An arginine on a loop of the target stands out at this site, close to a second arginine and beside a strand surface bearing phenylalanine, methionine and leucine. The target is an NADH:ubiquinone oxidoreductase intermediate-associated protein 30 domain-containing protein from Bacteroidota, and the binder is an 83-residue, three-helix minibinder. All structures are computed, and each effect on binding reflects how a predicted interface scores, with nothing measured.

Target sequence: MVLFHSQNNSNLSQWQVLNDVVMGGRSQANFGVNNQGFAEFSGHVSLENNGGFSSVKYPLSPIDITNFNKLVIKIKGDNKRYQLRLKTNKLDAHSYITYFETSGLWQELEFLFADFYPTYRGRRLELPNFPGEQMEELGFMIANKKAQDFKLEIAQIRLL

Starting binder: RMEEILAQFMAQMKAIVRRLGGDPEDEDIFMRIIAWYMEFQEELMRLEAEQGGELSTERMRAIKARYLREFEEDLAEFLRERQ

Structure prediction before any mutation:
Amino acid sequence: MVLFHSQNNSNLSQWQVLNDVVMGGRSQANFGVNNQGFAEFSGHVSLENNGGFSSVKYPLSPIDITNFNKLVIKIKGDNKRYQLRLKTNKLDAHSYITYFETSGLWQELEFLFADFYPTYRGRRLELPNFPGEQMEELGFMIANKKAQDFKLEIAQIRLL
Amino acid sequence: RMEEILAQFMAQMKAIVRRLGGDPEDEDIFMRIIAWYMEFQEELMRLEAEQGGELSTERMRAIKARYLREFEEDLAEFLRERQ
Repeated sequence: MVLFHSQNNSNLSQWQVLNDVVMGGRSQANFGVNNQGFAEFSGHVSLENNGGFSSVKYPLSPIDITNFNKLVIKIKGDNKRYQLRLKTNKLDAHSYITYFETSGLWQELEFLFADFYPTYRGRRLELPNFPGEQMEELGFMIANKKAQDFKLEIAQIRLL
Repeated sequence: RMEEILAQFMAQMKAIVRRLGGDPEDEDIFMRIIAWYMEFQEELMRLEAEQGGELSTERMRAIKARYLREFEEDLAEFLRERQ
């Protein structure tokens, strides 16, 4: 099941950048289509202006995902580490997370649902990992404790 | 306006960390600060969406004050447990 494909422009406007707080001008992070036609999450992380992170989320209509057990992403990164974030219900306080490393090349990465662990307020909760029954939100975050430019290109997100 | 409140929240959390003897650049503390910031930002955005308009500065400051009290309590417990 395909959740997002960068060639489907009707879904691009649903992505929401969550730290686009800029004093005196331009956004420090952006999500849009780049010159090569791929969705791109990019910008600059500053330890002073945005707390040393940037994230983007993709809200989903409620989807029964019980017939799947993996999230698969086709991405091209920048040799930086990113966090992948999921929510069963978009109003839940906790998120299910895992980390992945990127290269300067296109990669197809697979993530078992069972590998996403629950976090709340920086704590890992003593709850089961992502149950894989429903998904109402997915997202990406970069937070590597340093000021840095970043660019993550996203071609496709699907379930397997 | 929301931007100013968010920037104040970030700065105030870092000040709390230093006052309690923590290091805002410690990895566990850094990730806590980010998690609290994201939750506060998402709460403000959610409330604006629900009401169909901007939150008053007074309401945002009240929510911020609550988040800061809870953050300080959580951080103090975390720091005590590491000793």

Substitutions are always in the binder. Each variant is built on and compared with the template, the best design up to that point.

## Positions 38 and 41

Methionine 38 to phenylalanine is paired with glutamine 41 to leucine, both in helix 2. Met38 rests against the target's Phe53 and Met141, and Gln41 against its Leu18. The variant is predicted to bind far more weakly, and it has no reliable docked position. A rigid ring may fit badly where flexible methionine sat, but either substitution could be responsible.

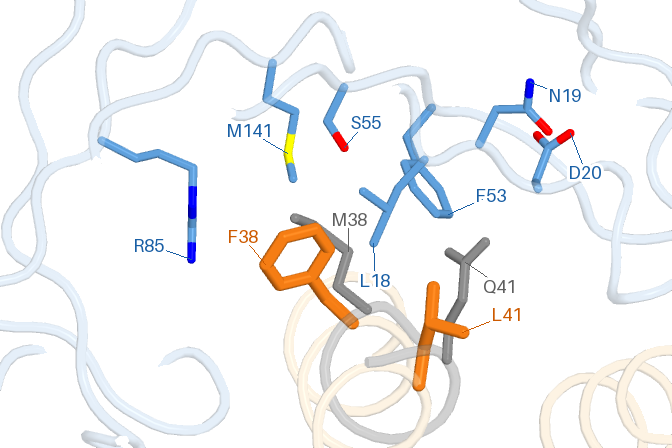
Methionine 38 to phenylalanine and glutamine 41 to leucine near the target's Leu18, Phe53 and Met141, with old side chains gray, new ones orange and target residues blue. Each close-up shows one of several predicted models, with close polar atoms joined by dashes; the text goes by what most predictions agree on, which may be fewer bonds.

## Positions 3 and 6

In helix 1, glutamate 3 to proline comes with leucine 6 to phenylalanine. Both original residues lie against the target's Val21. The result is a predicted loss. Contact shifts to the target's Val22, which Phe6 leans on and Pro3 only grazes. Proline may disturb the start of the helix, or the larger ring may nudge it away from Val21.

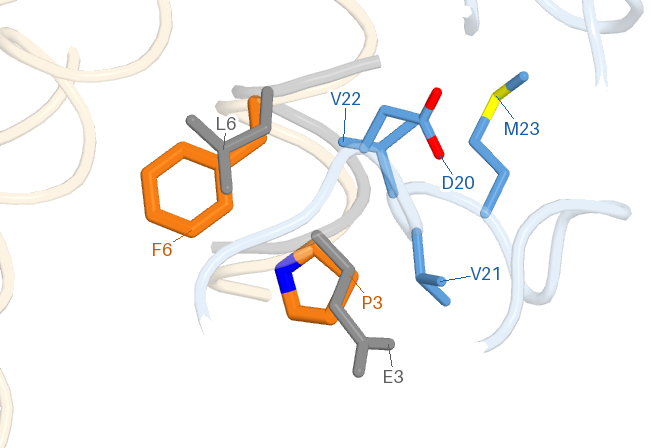
Glutamate 3 to proline and leucine 6 to phenylalanine beside the target's Val21 and Val22.

## Position 41

Glutamine 41 to tyrosine alters only the helix 2 residue that touches the target's Leu18. It is predicted to diminish binding sharply. The binder cannot be placed with confidence, so there are no new contacts to read. The spot probably lacks room for an aromatic ring, or depends on glutamine's flexible, neutral amide.

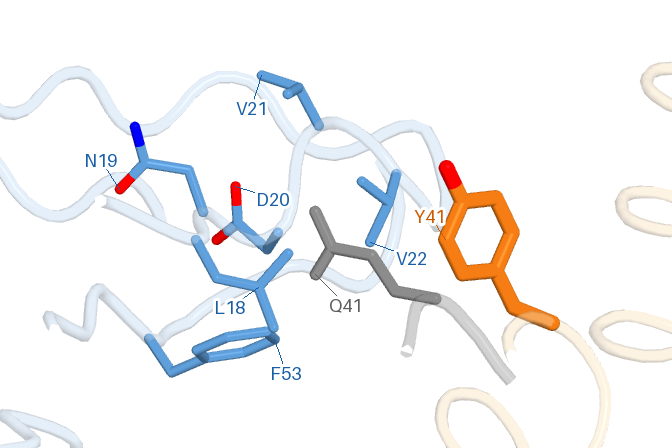
Glutamine 41 to tyrosine near the target's Leu18, Asn19 and Asp20.

## Positions 34 and 39

Isoleucine 34 to lysine and glutamate 39 to aspartate both fall in helix 2. Ile34 contacts the target's Phe53, while Glu39 lies along its Arg121 and forms a salt bridge with it. This variant is far inferior by the score, and its binding mode is uncertain. Burying a charge against Phe53 is a plausible cost, though the shorter acid may also contribute.

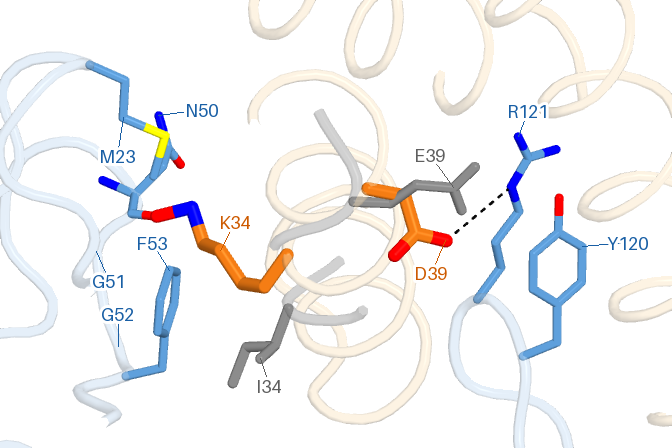
Isoleucine 34 to lysine and glutamate 39 to aspartate, with the target's Phe53 and Arg121.

## Position 27

Glutamate 27 to aspartate shortens an acid early in helix 2, where it brushes the target's Lys145 without forming a salt bridge. The substitution is predicted to boost binding. Asp27 does form that bridge, probably because the shorter side chain holds its carboxylate at a better distance from the lysine's amine. The template now carries Asp27.

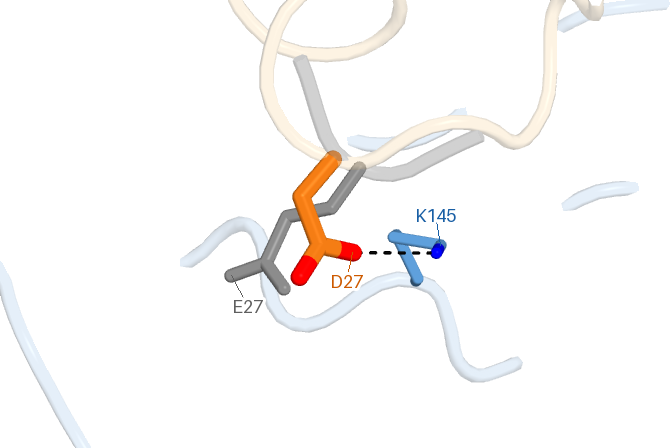
Glutamate 27 to aspartate next to the target's Lys145.

## Position 32

Arginine 32 to aspartate reverses a charge in helix 2. Arg32 sits against the target's Gly122, with its positive charge close to that of the target's Arg123. The outcome is a large predicted loss, with no dependable placement of the binder. Charge pairing alone would suggest the opposite. Aspartate may be too short to cover this loop, and it is also a poor helix former.

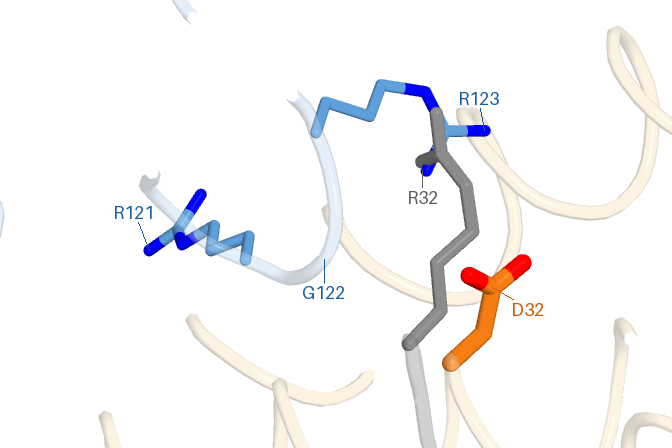
Arginine 32 to aspartate by the target's Arg121, Gly122 and Arg123.

## Position 38

Methionine 38 to asparagine puts a small polar residue in place of the one spanning the target's Phe53 and Met141. The variant is predicted to bind much more weakly. Asn38 still touches Phe53 but no longer reaches Met141, and new contacts from the binder's Glu3 and Leu6 to the target's Val22 do not compensate. This patch seems to need a long, pliable, nonpolar side chain.

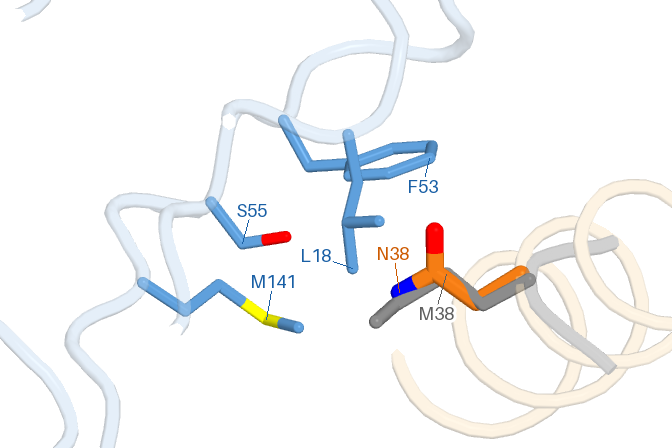
Methionine 38 to asparagine facing the target's Phe53 and Met141.

## Positions 22 and 36

Glycine 22 to alanine changes a loop residue with no steady target contact. It accompanies tryptophan 36 to tyrosine in helix 2, where the indole lies against the target's Arg121. Together they give a predicted gain. Tyr36 keeps the packing and adds a hydrogen bond to Arg121, although the binder's Asp74 loses its salt bridge to the target's Arg123. The hydrogen bond is an attractive explanation, but Ala22 could help by stiffening the loop. Both substitutions enter the template.

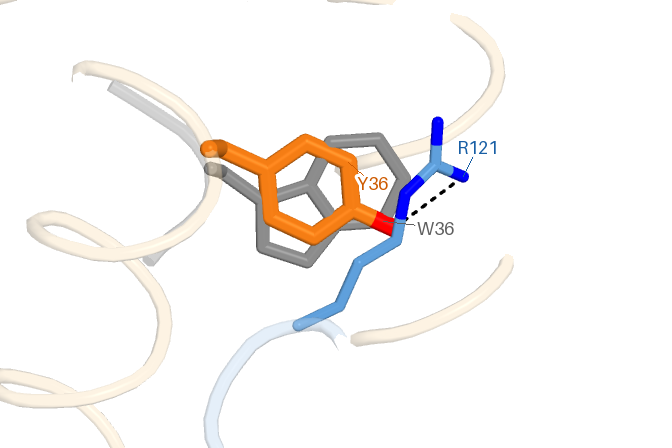
Tryptophan 36 to tyrosine against the target's Arg121.

## Position 39

Glutamate 39 to aspartate now appears alone, shortening a salt-bridge partner of the target's Arg121. It is inferior to the template by the score. Asp39 retains the bridge, but the binder's Tyr36 loses its hydrogen bond to the same arginine. The shorter acid probably draws Arg121 into a position that no longer suits the tyrosine.

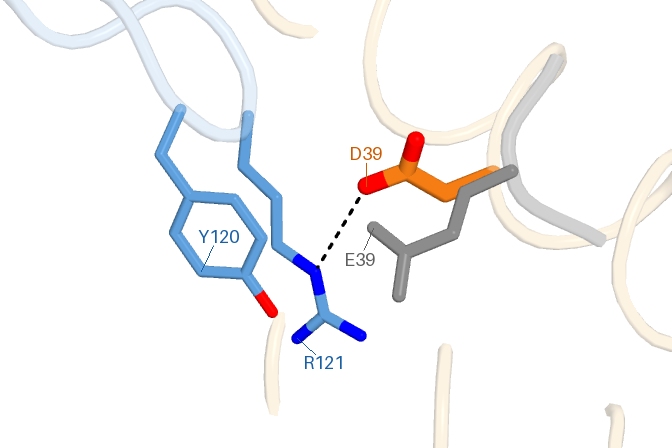
Glutamate 39 to aspartate near the target's Tyr120 and Arg121.

## Positions 27 and 36

Aspartate 27 to glutamine is combined with tyrosine 36 to glutamine. Asp27 pairs with the target's Lys145, and Tyr36 both lies against and hydrogen-bonds to its Arg121. The pair is predicted to diminish binding greatly, leaving no trustworthy complex. Glutamine offers neither a negative charge for the lysine nor an aromatic face for the arginine, so two anchors may fail at once; their separate costs are unknown.

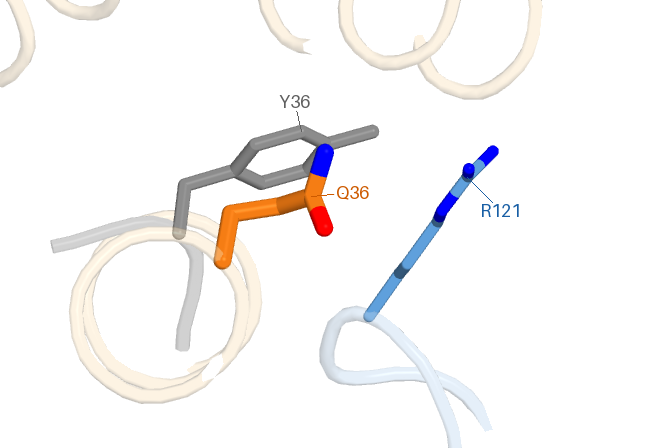
Tyrosine 36 to glutamine beside the target's Arg121.

## Positions 32 and 37

Arginine 32 to methionine comes with tyrosine 37 to phenylalanine. Arg32 touches the target's Gly122 and Arg123. Tyr37 contacts the target's Asp20 and Phe53 and hydrogen-bonds to the Asp20 backbone. Predicted binding is essentially unchanged, and the template stays as it is.

Met32 lies against the target's Arg123, which also gains salt bridges from the binder's Asp74 and Glu81 and packing from its Phe78. Phe37 contacts the target's Asn19 and Phe53 but lacks the hydrogen bond, and the binder's Gln41 leaves the target's Leu18. Gains and losses may cancel. Methionine's acceptance here suggests that length matters more than positive charge at position 32.

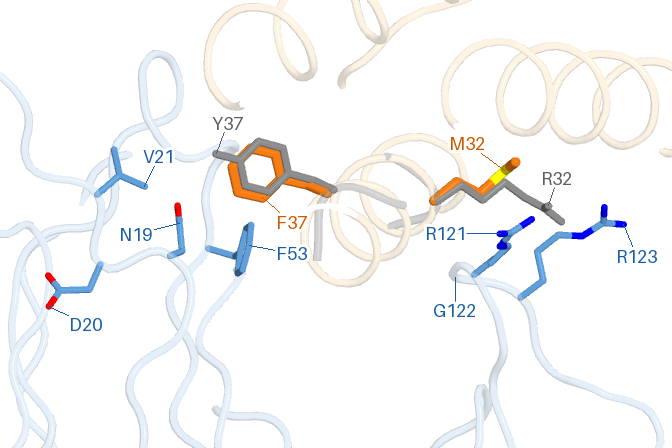
Tyrosine 37 to phenylalanine and arginine 32 to methionine, with the target's Asp20, Phe53 and Arg123.

## Positions 25 and 39

Glutamate 25 to aspartate joins glutamate 39 to tryptophan. Glu25, in a loop, makes a backbone hydrogen bond with the target's Lys145, while Glu39 bridges to its Arg121. The predicted loss is large. Asp25 preserves the backbone bond, whereas Trp39 merely rests on Arg121. The binder's Asp74 regains its bridge to the target's Arg123, but that is not enough. The missing charge at 39 is the likelier cause, although this variant does not isolate it.

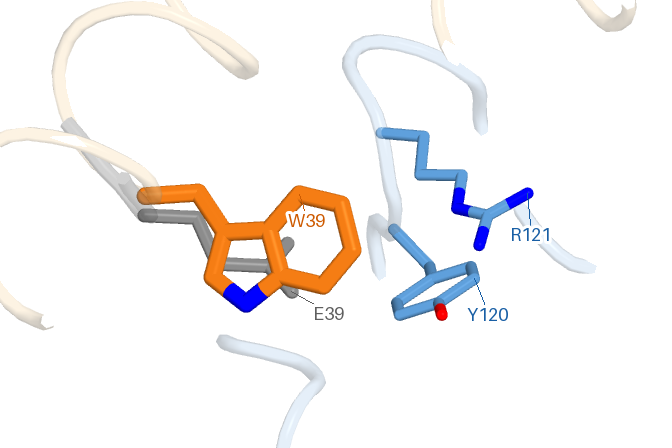
Glutamate 39 to tryptophan beside the target's Tyr120 and Arg121.

## Positions 1 and 43

Arginine 1 to glycine, at the N-terminus, is paired with glutamate 43 to leucine in helix 2. Neither original residue touches the target consistently. The variant is predicted to bind more tightly, and both substitutions pass into the template. The new residues also stay clear of the target, and the binder's Tyr37 stops packing against the target's Asp20. The contacts do not explain the gain; an effect on the binder's own fold is possible.

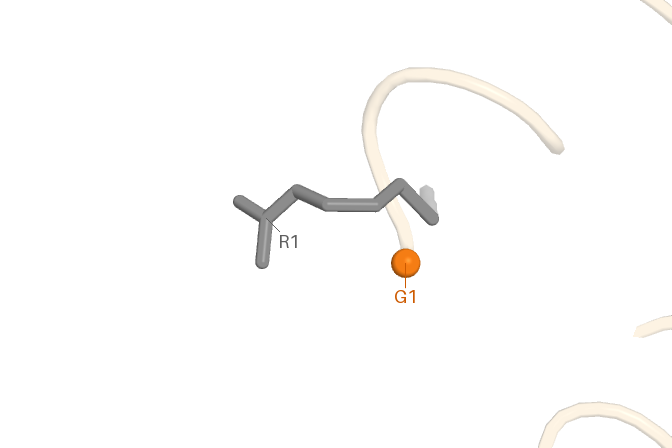
Arginine 1 to glycine, with no target residue near enough to draw.

## Position 11

Alanine 11 to arginine lengthens a helix 1 residue that has no lasting contact with the target. The variant scores about level with the template and is not kept. Arg11 makes no steady contact either, so the added charge presumably sits in solvent.

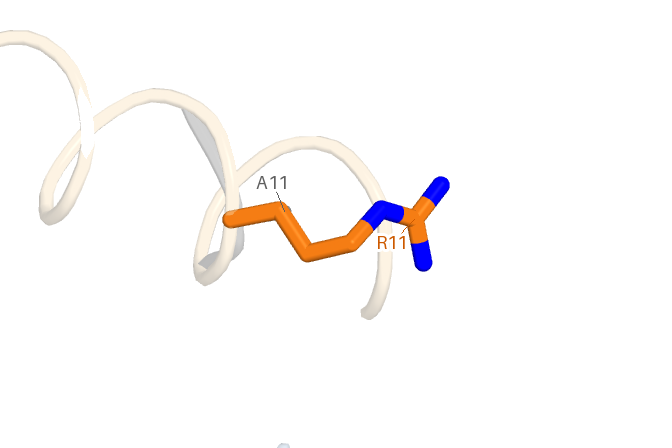
Alanine 11 to arginine, with no target residue in drawing range.

## Positions 41 and 42

Glutamine 41 to arginine and glutamate 42 to phenylalanine change neighbors in helix 2. Gln41 only skims the target's Leu18 and Asn19, while Glu42 lies against Leu18 and forms a salt bridge with the target's Lys57. The variant is predicted to bind far more weakly and has no well-defined binding mode. Removing the acid while adding a positive charge near Lys57 is a plausible cause, as is crowding around Leu18.

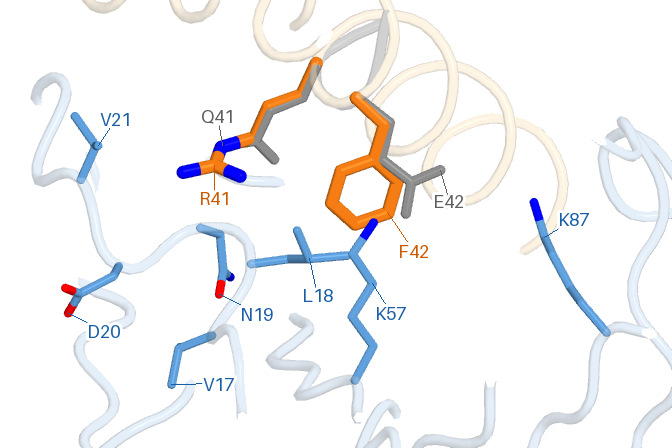
Glutamine 41 to arginine and glutamate 42 to phenylalanine, overlaid on the template's pose near the target's Leu18, Asn19 and Lys57.

## The final design and the target's preferences

The best design overall carries Gly1, Ala22, Asp27, Tyr36 and Leu43. It is far superior to the starting binder by the score, and its interface is predicted with confidence.

Final binder: GMEEILAQFMAQMKAIVRRLGADPEDDDIFMRIIAYYMEFQELLMRLEAEQGGELSTERMRAIKARYLREFEEDLAEFLRERQ

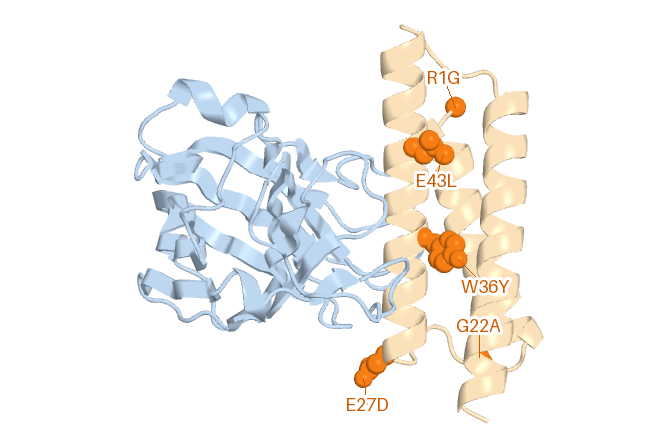
The whole final complex, with the target pale blue, the binder pale orange and side chains that differ from the start as orange spheres.

The predictions favor a nonpolar center on helix 2, with Ile34, an aromatic residue at 37 and Met38 covering the target's Phe53, and Met38 extending to its Met141. The binder's Phe30, untested here, rests on the target's Gly52, Ala143 and Lys145.

Around this center, they favor acids of the right length: aspartate at 27 for the target's Lys145, but glutamate at 39 for its Arg121, which the binder's Tyr36 and Glu70 also hold. The binder's Glu42 and Asp74 pair with the target's Lys57 and Arg123. Position 32 appears to need a long side chain, and 41 is best left as glutamine, since every variant replacing it scores far lower.

The predictions argue against asparagine at 38, tyrosine at 41 and aspartate at 32 or 39. On the weaker evidence of paired substitutions, they also disfavor a charge at 34, a ring at 38, loss of the aromatic at 36, and removal of the acids at 27, 39 or 42.